Student: The target is a bacterial acyl carrier protein: MTTANVEQKVKNIIADQLGVGEDEIKITSSFIEDLGADSLDIVELVMAMEEEFEVEIPDEEAENIKTVQDAVNYITTHKK

The starting binder is this nanobody: QVQLVESGGGLVQAGGSLRLSCAASESISSFYAMGWFRQAPGPEREFVATIRWSSGRTYYRNSVKGRFTISRDNAKNTVYLQMNNMKPEDTAVYYCAALRSYDLGRGLRWDYWGQGTQVTVSS

Folding the sequences together gives this model.
Amino acid sequence: MTTANVEQKVKNIIADQLGVGEDEIKITSSFIEDLGADSLDIVELVMAMEEEFEVEIPDEEAENIKTVQDAVNYITTHKK
Amino acid sequence: QVQLVESGGGLVQAGGSLRLSCAASESISSFYAMGWFRQAPGPEREFVATIRWSSGRTYYRNSVKGRFTISRDNAKNTVYLQMNNMKPEDTAVYYCAALRSYDLGRGLRWDYWGQGTQVTVSS
Repeated sequence: MTTANVEQKVKNIIADQLGVGEDEIKITSSFIEDLGADSLDIVELVMAMEEEFEVEIPDEEAENIKTVQDAVNYITTHKK
Repeated sequence: QVQLVESGGGLVQAGGSLRLSCAASESISSFYAMGWFRQAPGPEREFVATIRWSSGRTYYRNSVKGRFTISRDNAKNTVYLQMNNMKPEDTAVYYCAALRSYDLGRGLRWDYWGQGTQVTVSS
């Protein structure tokens, strides 16, 4: 329900973890293809999101999180 | 000064097992996370497995899931990587690394690294 707050926090995490400017991050951005994330970056993004939002992201769900929109959607539906 | 010392590397036949150890010079509870990385002949060092101190949550590279297990022994200040059903593509120098703290303003940073231990898997 609080998608606007989730989106902004997710963009902040991505900017911090990947070293990109927030203005480079679009809701449609792919972590790997558009933002240059490697496999370690993905693990670190998942760890950061789990910490910041107090959610668990199982491996099978993490495999489905490929874009900024995917992350926001998952967190919005699983955030306490 | 934090030191991480890897041991347990060596030569193993395909299908075999090895257990790597990473001894830390201070309590591993002082770290947010610890992990194993590897460098094969090639362009980049790749993540293998990580474990978070607070939750005990583990993360694995997909190609090692089901074969490798990361664990910790707080009494010995040691993190382990149990490697089963090893394959030639697992051949690499394996590095232990530690992340001191999560910092929202900087994100996750692997602050400390060991010197590495060679693992060779022969066919």

How does it sit?

Tutor: Every structure and outcome here is a computed prediction, with nothing measured in an assay. Numbering runs sequentially along each chain, without an antibody scheme.

The nanobody lies along an acidic target helix with exposed hydrophobic side chains. Its framework Phe37 and Phe47 cover target Leu40, while Tyr32 in CDR1, Arg52 and Tyr59 in CDR2, and Leu108 in CDR3 surround target Met47. Binder Arg52 and Arg57 form salt bridges with target Glu50, and Trp110 hydrogen-bonds to target Glu44. Each mutant is compared with its parent, the best design so far.

Student: Which way does binding move with Tyr59→Ile/Arg106→Gly?

Tutor: Downward, in the prediction. Binder Tyr59 rests on target Val43 and Met47 and hydrogen-bonds to Glu50, a bond isoleucine cannot make. Arg106, in CDR3, only grazes target Asp16. The mutant has no reliable pose, and either mutation could be responsible.

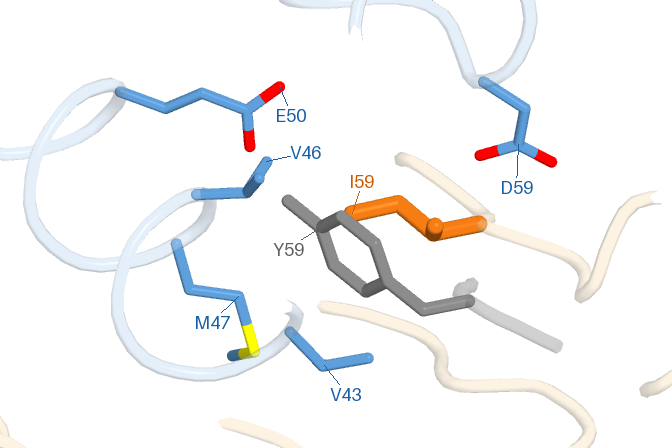
Tyr59→Ile near target Val43, Met47 and Glu50, with the old side chain gray, the new one orange and target residues blue. Throughout, dashed lines are the polar contacts of just the one model drawn; the text counts only contacts that most of the models share.

Student: Which binds more strongly, Tyr102→Arg/Gly107→Leu or the parent?

Tutor: The parent is predicted to. Its CDR3 Tyr102 lies against target Ala48, Glu51 and Glu52, hydrogen-bonding to the last, while Gly107 brushes Asp16 and Gln17. Arginine might seem suited to those glutamates, but it gives up the ring. With no dependable pose, the mutations' effects cannot be separated.

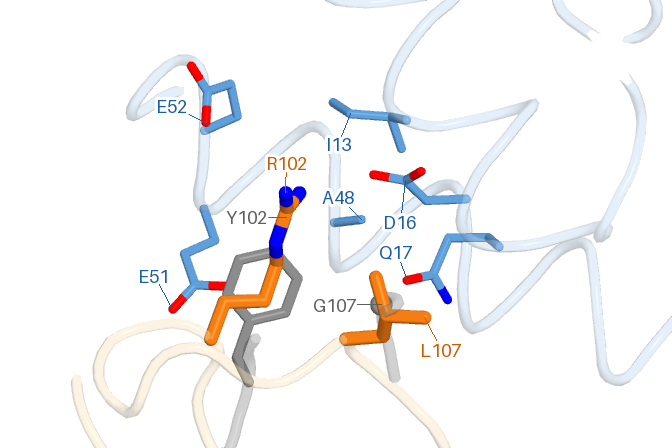
Tyr102→Arg/Gly107→Leu near target Gln17, Glu51 and Glu52.

Student: How would Tyr32→Asn/Arg106→Trp change engagement with the target?

Tutor: It is predicted to weaken it. Asparagine removes a ring from target Met47, and tryptophan removes a positive charge near Asp16. Either could matter, and the mutant's placement is uncertain.

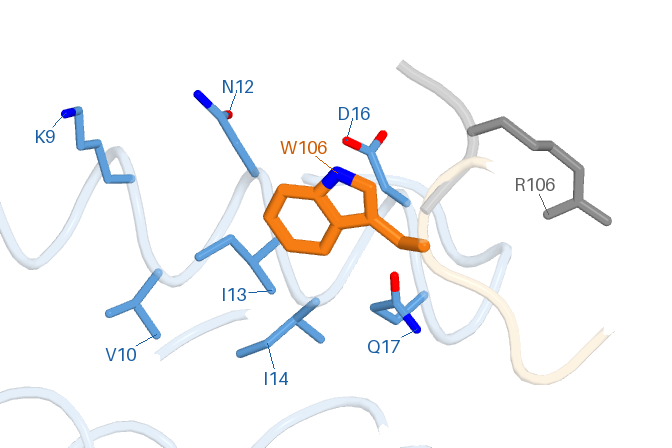
Arg106→Trp near target Asn12 and Asp16.

Student: Is Gly107→Leu/Trp110→Phe better, worse or the same?

Tutor: Better, as modelled, and it becomes the parent. Leu107 rests against target Gln17, which glycine hardly reached. Phe110, also in CDR3, lacks tryptophan's ring NH, but packs against target Leu40, Glu44 and Met47, with a backbone hydrogen bond to Glu44. Elsewhere, binder Phe47 gains target Ser39, and Tyr59 trades Met47 and Glu50 for target Asp59. Fuller hydrophobic packing plausibly helps, though neither mutation can claim the gain alone.

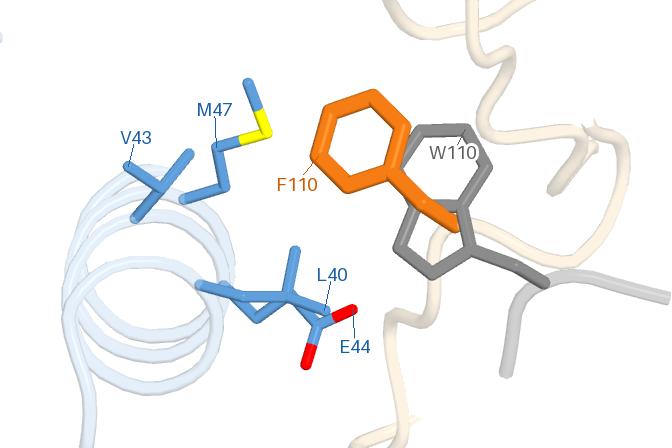
Trp110→Phe near target Leu40, Val43, Glu44 and Met47.

Student: Verdict on Tyr59→Ala/Arg106→Asn?

Tutor: Strongly detrimental, by prediction. In this parent, Tyr59 leans on target Asp59 and Ala62, and Arg106 forms a salt bridge with Asp16 and a hydrogen bond to the Asn12 backbone. The mutant loses both ring and charge, and no convincing pose emerges.

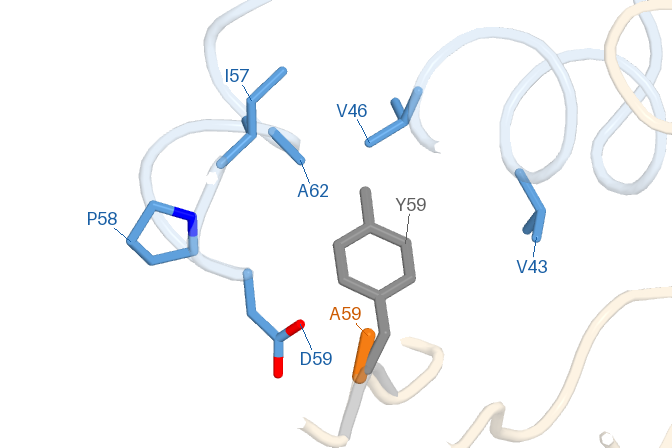
Tyr59→Ala near target Asp59 and Ala62.

Student: Where does Ala33→Pro/Leu104→Ser take binding?

Tutor: Sharply downward, in the model. Binder Ala33, in CDR1, touches target Met47, while CDR3 Leu104 scarcely reaches Glu51. Proline restricts the backbone and removes its NH, which might distort the loop, but without a trustworthy pose serine cannot be excused.

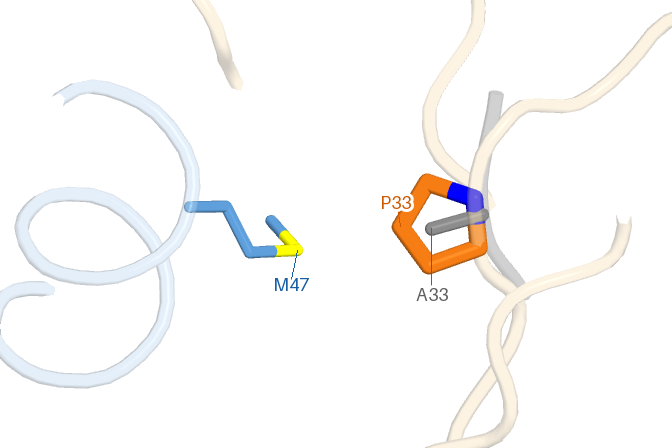
Ala33→Pro beside target Met47.

Student: How does Tyr32→Leu/Arg106→Lys rank against the parent?

Tutor: The parent is predicted to bind far more strongly. Its Tyr32 covers target Met47 and hydrogen-bonds to Glu51, and leucine keeps only the hydrophobic character. Lysine keeps the charge facing Asp16 but lacks arginine's broad hydrogen-bonding group. The mutant finds no settled position, so keeping those general properties seems insufficient at one site or both.

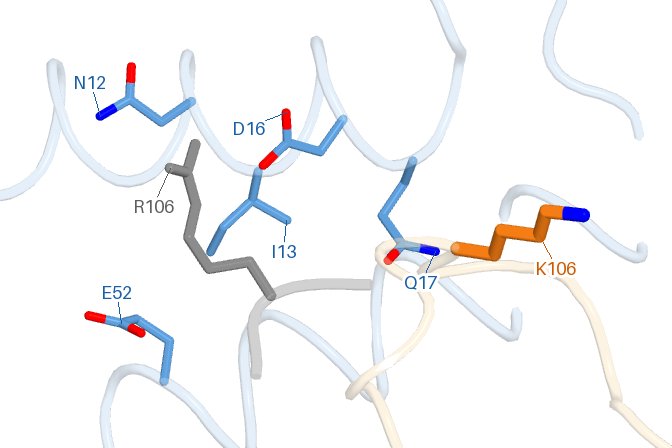
Arg106→Lys near target Asn12 and Asp16.

Student: What would Leu107→Val do to engagement?

Tutor: Weaken it greatly, the prediction says, leaving no clear pose. Leu107 lies against target Gln17, and valine is shorter and branches next to the backbone. It may miss that contact or strain the loop. Since it is the only mutation, the loss belongs to this position.

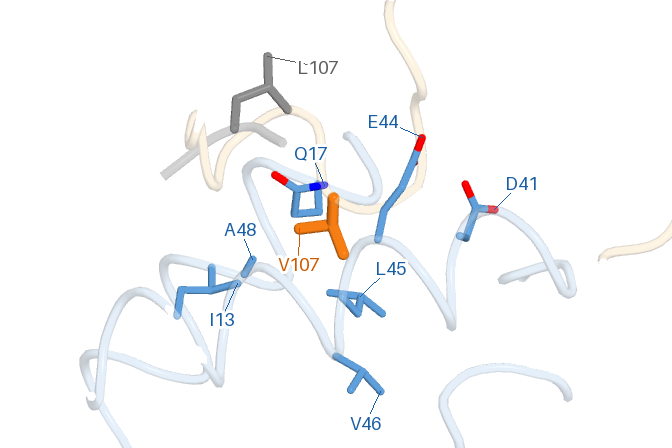
Leu107→Val near target Gln17 and Glu44.

Student: Is Thr58→Lys/Arg106→Glu an improvement, a setback or neither?

Tutor: A large predicted setback, with no credible pose. CDR2 Thr58 only skims target Asp59. Glutamate at binder position 106 replaces the salt bridge to target Asp16 with a like charge, so repulsion is a reasonable suspect, though the lysine may contribute.

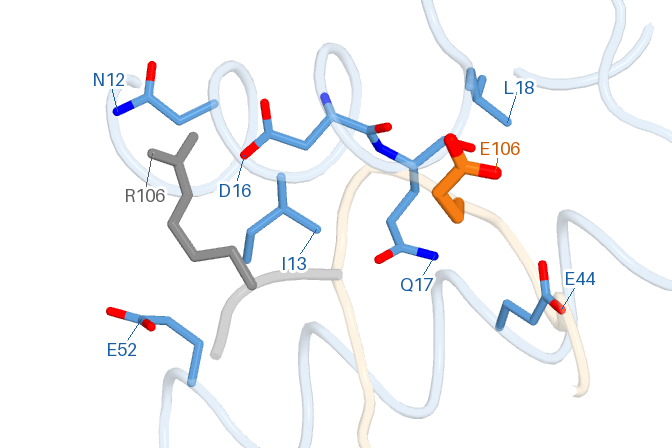
Arg106→Glu near target Asn12, Asp16 and Gln17.

Student: Your verdict on Leu108→Phe?

Tutor: Beneficial in the prediction, so it is carried forward. Phe108 keeps leucine's backbone hydrogen bond to target Gln17 and its packing against Met47 and Ala48, and also reaches Glu51. The larger, flat ring probably covers more of the helix, including the nonpolar stem of that glutamate.

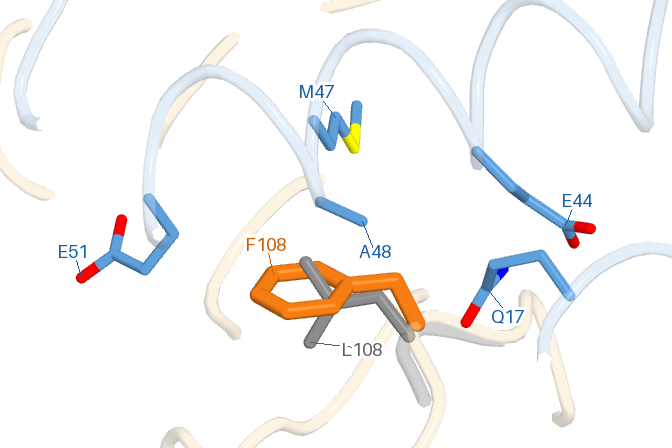
Leu108→Phe near target Gln17, Met47, Ala48 and Glu51.

Student: In which direction does Phe108→Gly/Phe110→Met move binding?

Tutor: Steeply downward, as computed. Together these binder rings cover the target helix from Leu40 to Glu51, both touching Met47. Glycine removes one, and methionine makes the other a flexible chain. No reliable pose remains, probably because so much shaped hydrophobic surface goes at once.

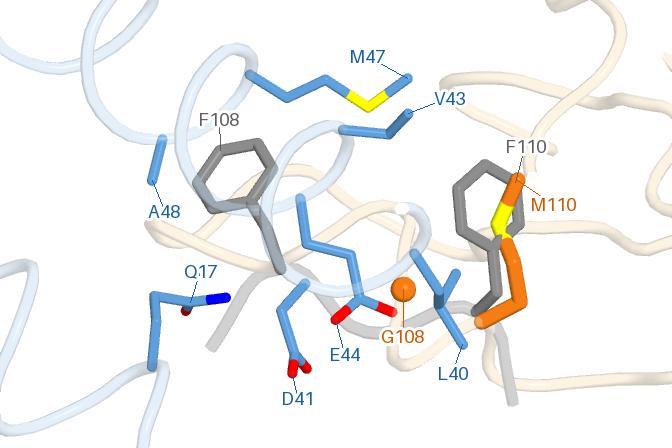
Phe108→Gly/Phe110→Met near target Leu40, Glu44, Met47 and Ala48.

Student: Which is stronger, Tyr59→Arg/Phe110→Arg or the parent?

Tutor: The parent, by prediction. Its Tyr59 hydrogen-bonds to target Glu50 and rests on Pro58 and Asp59. Arg59 instead forms salt bridges with Glu50 and Asp59 and bonds to the Ile57 backbone. But Arg110 holds no lasting contact where phenylalanine covered Leu40, Glu44 and Met47. The binder shifts, and its Phe47 leaves target Ser39. The new charge pairs apparently cannot repay the lost packing.

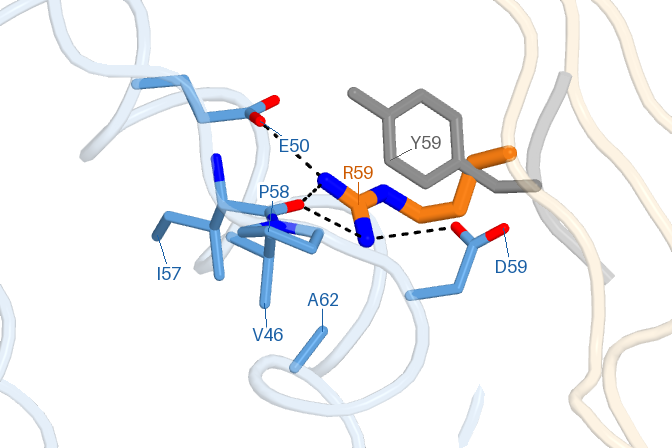
Tyr59→Arg near target Glu50, Ile57 and Asp59.

Student: How does Tyr59→Asn/Leu107→Tyr affect engagement?

Tutor: It greatly weakens predicted engagement. Asparagine may be too short to reach target Glu50 as Tyr59 does, and tyrosine may be too bulky for leucine's place against Gln17. Both are guesses, since the mutant cannot be placed with confidence.

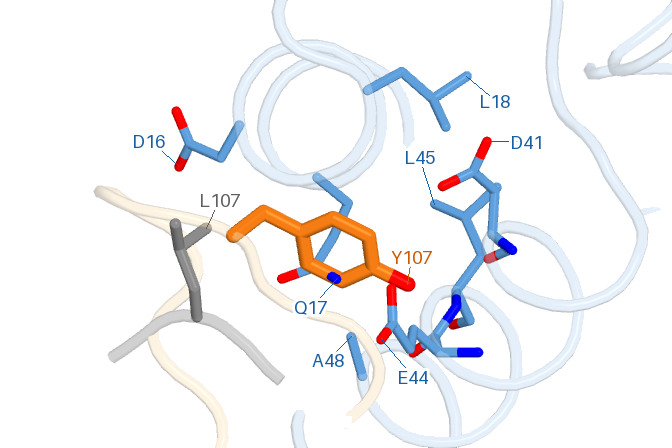
Leu107→Tyr near target Asp16 and Gln17.

Student: Does Arg52→Tyr/Tyr59→Gly come out better, worse or the same?

Tutor: Better in the model, making it the new parent. Binder Arg52 touched target Met47 and formed a salt bridge with Glu50, whereas Tyr52 packs against both and hydrogen-bonds to Glu50. Gly59 gives up its predecessor's bond to Glu50 and only grazes target Asp59. Phe110 also gains target Val43, though a few contacts elsewhere lapse. Tyr52 seems to take over the old tyrosine's job, perhaps using room that glycine frees, but the gain belongs to the pair.

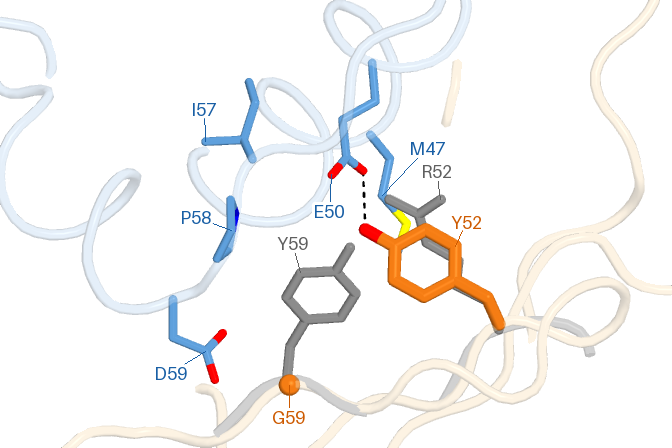
Arg52→Tyr/Tyr59→Gly near target Met47, Glu50 and Asp59.

Student: What is the verdict on Thr50→Ile?

Tutor: Highly detrimental, as predicted, with no dependable pose. Binder Thr50, in CDR2, sits against target Met47. A more hydrophobic residue sounds suitable there, but isoleucine is larger and lacks the hydroxyl. The spot may be too tight, or the hydroxyl may support the binder's own structure.

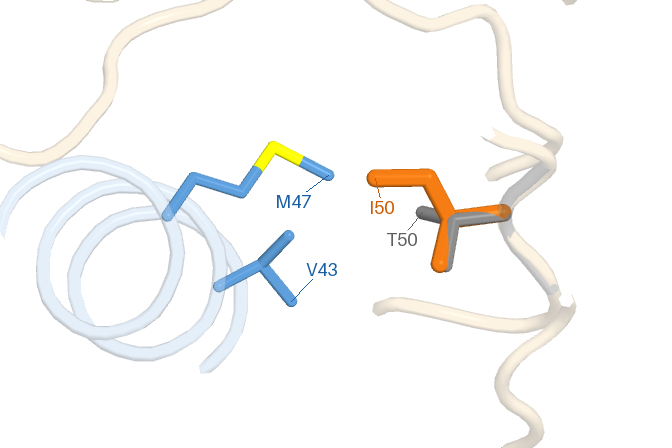
Thr50→Ile near target Val43 and Met47.

Student: Which way does binding go with Tyr32→Phe?

Tutor: Far downward, in the prediction, and the pose becomes uncertain. Phenylalanine keeps the ring that meets target Met47 and removes only the hydroxyl, which hydrogen-bonds to Glu51. That suggests the bond matters, and fits the earlier losses involving asparagine and leucine here.

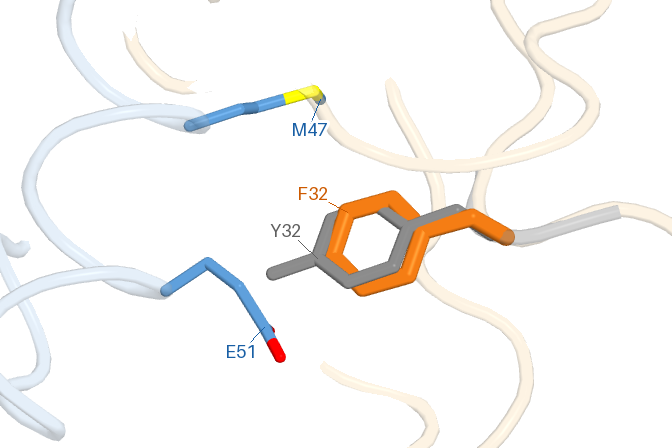
Tyr32→Phe near target Met47 and Glu51.

Student: Rank Tyr52→Trp/Arg57→Tyr against the parent.

Tutor: The parent is expected to bind much more strongly. Trp52 still touches target Met47 and hydrogen-bonds to Glu50, but no longer packs against that glutamate. In CDR2, Tyr57 keeps contact with target Glu56 but forfeits arginine's salt bridges to Glu50 and Glu56. Binder Tyr32 and Ala33 also leave Met47, and the Tyr32 bond to Glu51 breaks. Lost charge and added bulk may both contribute.

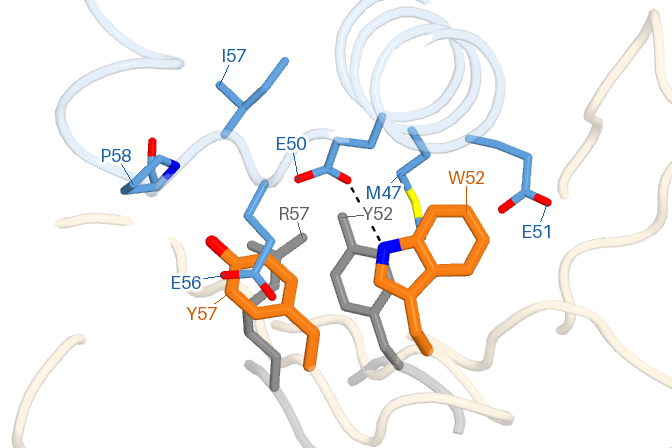
Tyr52→Trp/Arg57→Tyr near target Met47, Glu50 and Glu56.

Student: How would Arg57→Thr/Phe108→Tyr alter engagement?

Tutor: It weakens it, as modelled. Short, uncharged Thr57 makes no steady contact where arginine paired with target Glu50 and Glu56. Tyr108 retains Gln17, Ala48 and Glu51 but loses Met47. Either loss could explain the decline.

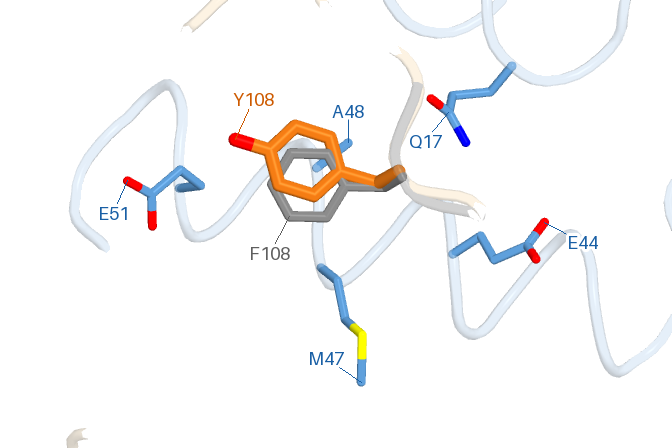
Arg57→Thr/Phe108→Tyr's position 108 substitution near target Gln17, Met47, Ala48 and Glu51.

Student: Which design is best overall?

Tutor: The one carrying Arg52→Tyr/Tyr59→Gly/Gly107→Leu/Leu108→Phe/Trp110→Phe. It is predicted to bind far better than the start, with a confidently modelled interface.

Its sequence is: QVQLVESGGGLVQAGGSLRLSCAASESISSFYAMGWFRQAPGPEREFVATIYWSSGRTGYRNSVKGRFTISRDNAKNTVYLQMNNMKPEDTAVYYCAALRSYDLGRLFRFDYWGQGTQVTVSS

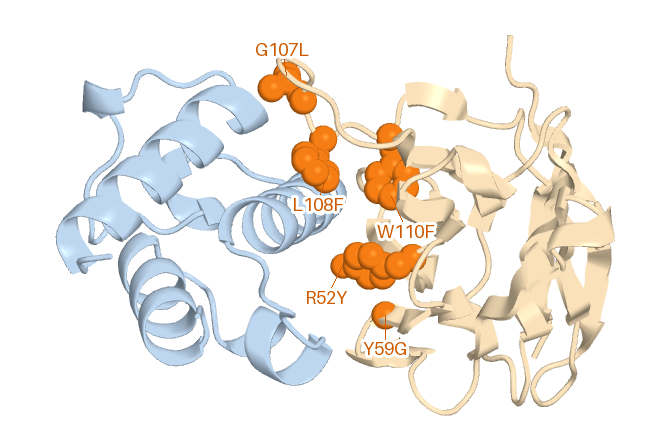
The whole final complex, with the target pale blue, the binder pale orange and side chains that differ from the start as orange spheres.

Student: So what does this target want from a binder?

Tutor: The predictions favor close hydrophobic cover of target Leu40, Val43, Met47 and Ala48. Binder Phe108 and Phe110 supply much of it, helped by framework Phe37, Phe47 and Trp113. Small Ala33 and Thr50 fit against Met47, and Leu107 lies against target Asp16 and Gln17.

At the acidic rim they favor tyrosines that both pack and hydrogen-bond: binder Tyr32 to target Glu51, and Tyr52, accompanied by Gly59, to Glu50. Positive side chains complete the edge, with binder Arg57 meeting target Glu50 and Glu56, Arg109 meeting Glu44, and Lys65 meeting Asp59 and Glu60. Arg106 seems worth keeping, although it is absent from the final contacts and only ever changes alongside another mutation.

The predictions argue against removing the Tyr32 hydroxyl, putting isoleucine at binder position 50 or valine at 107, and, less directly, giving up the charge at 57 or the rings at 108 and 110. Acidic as this target is, they do not favor adding positive charge at the expense of hydrophobic packing.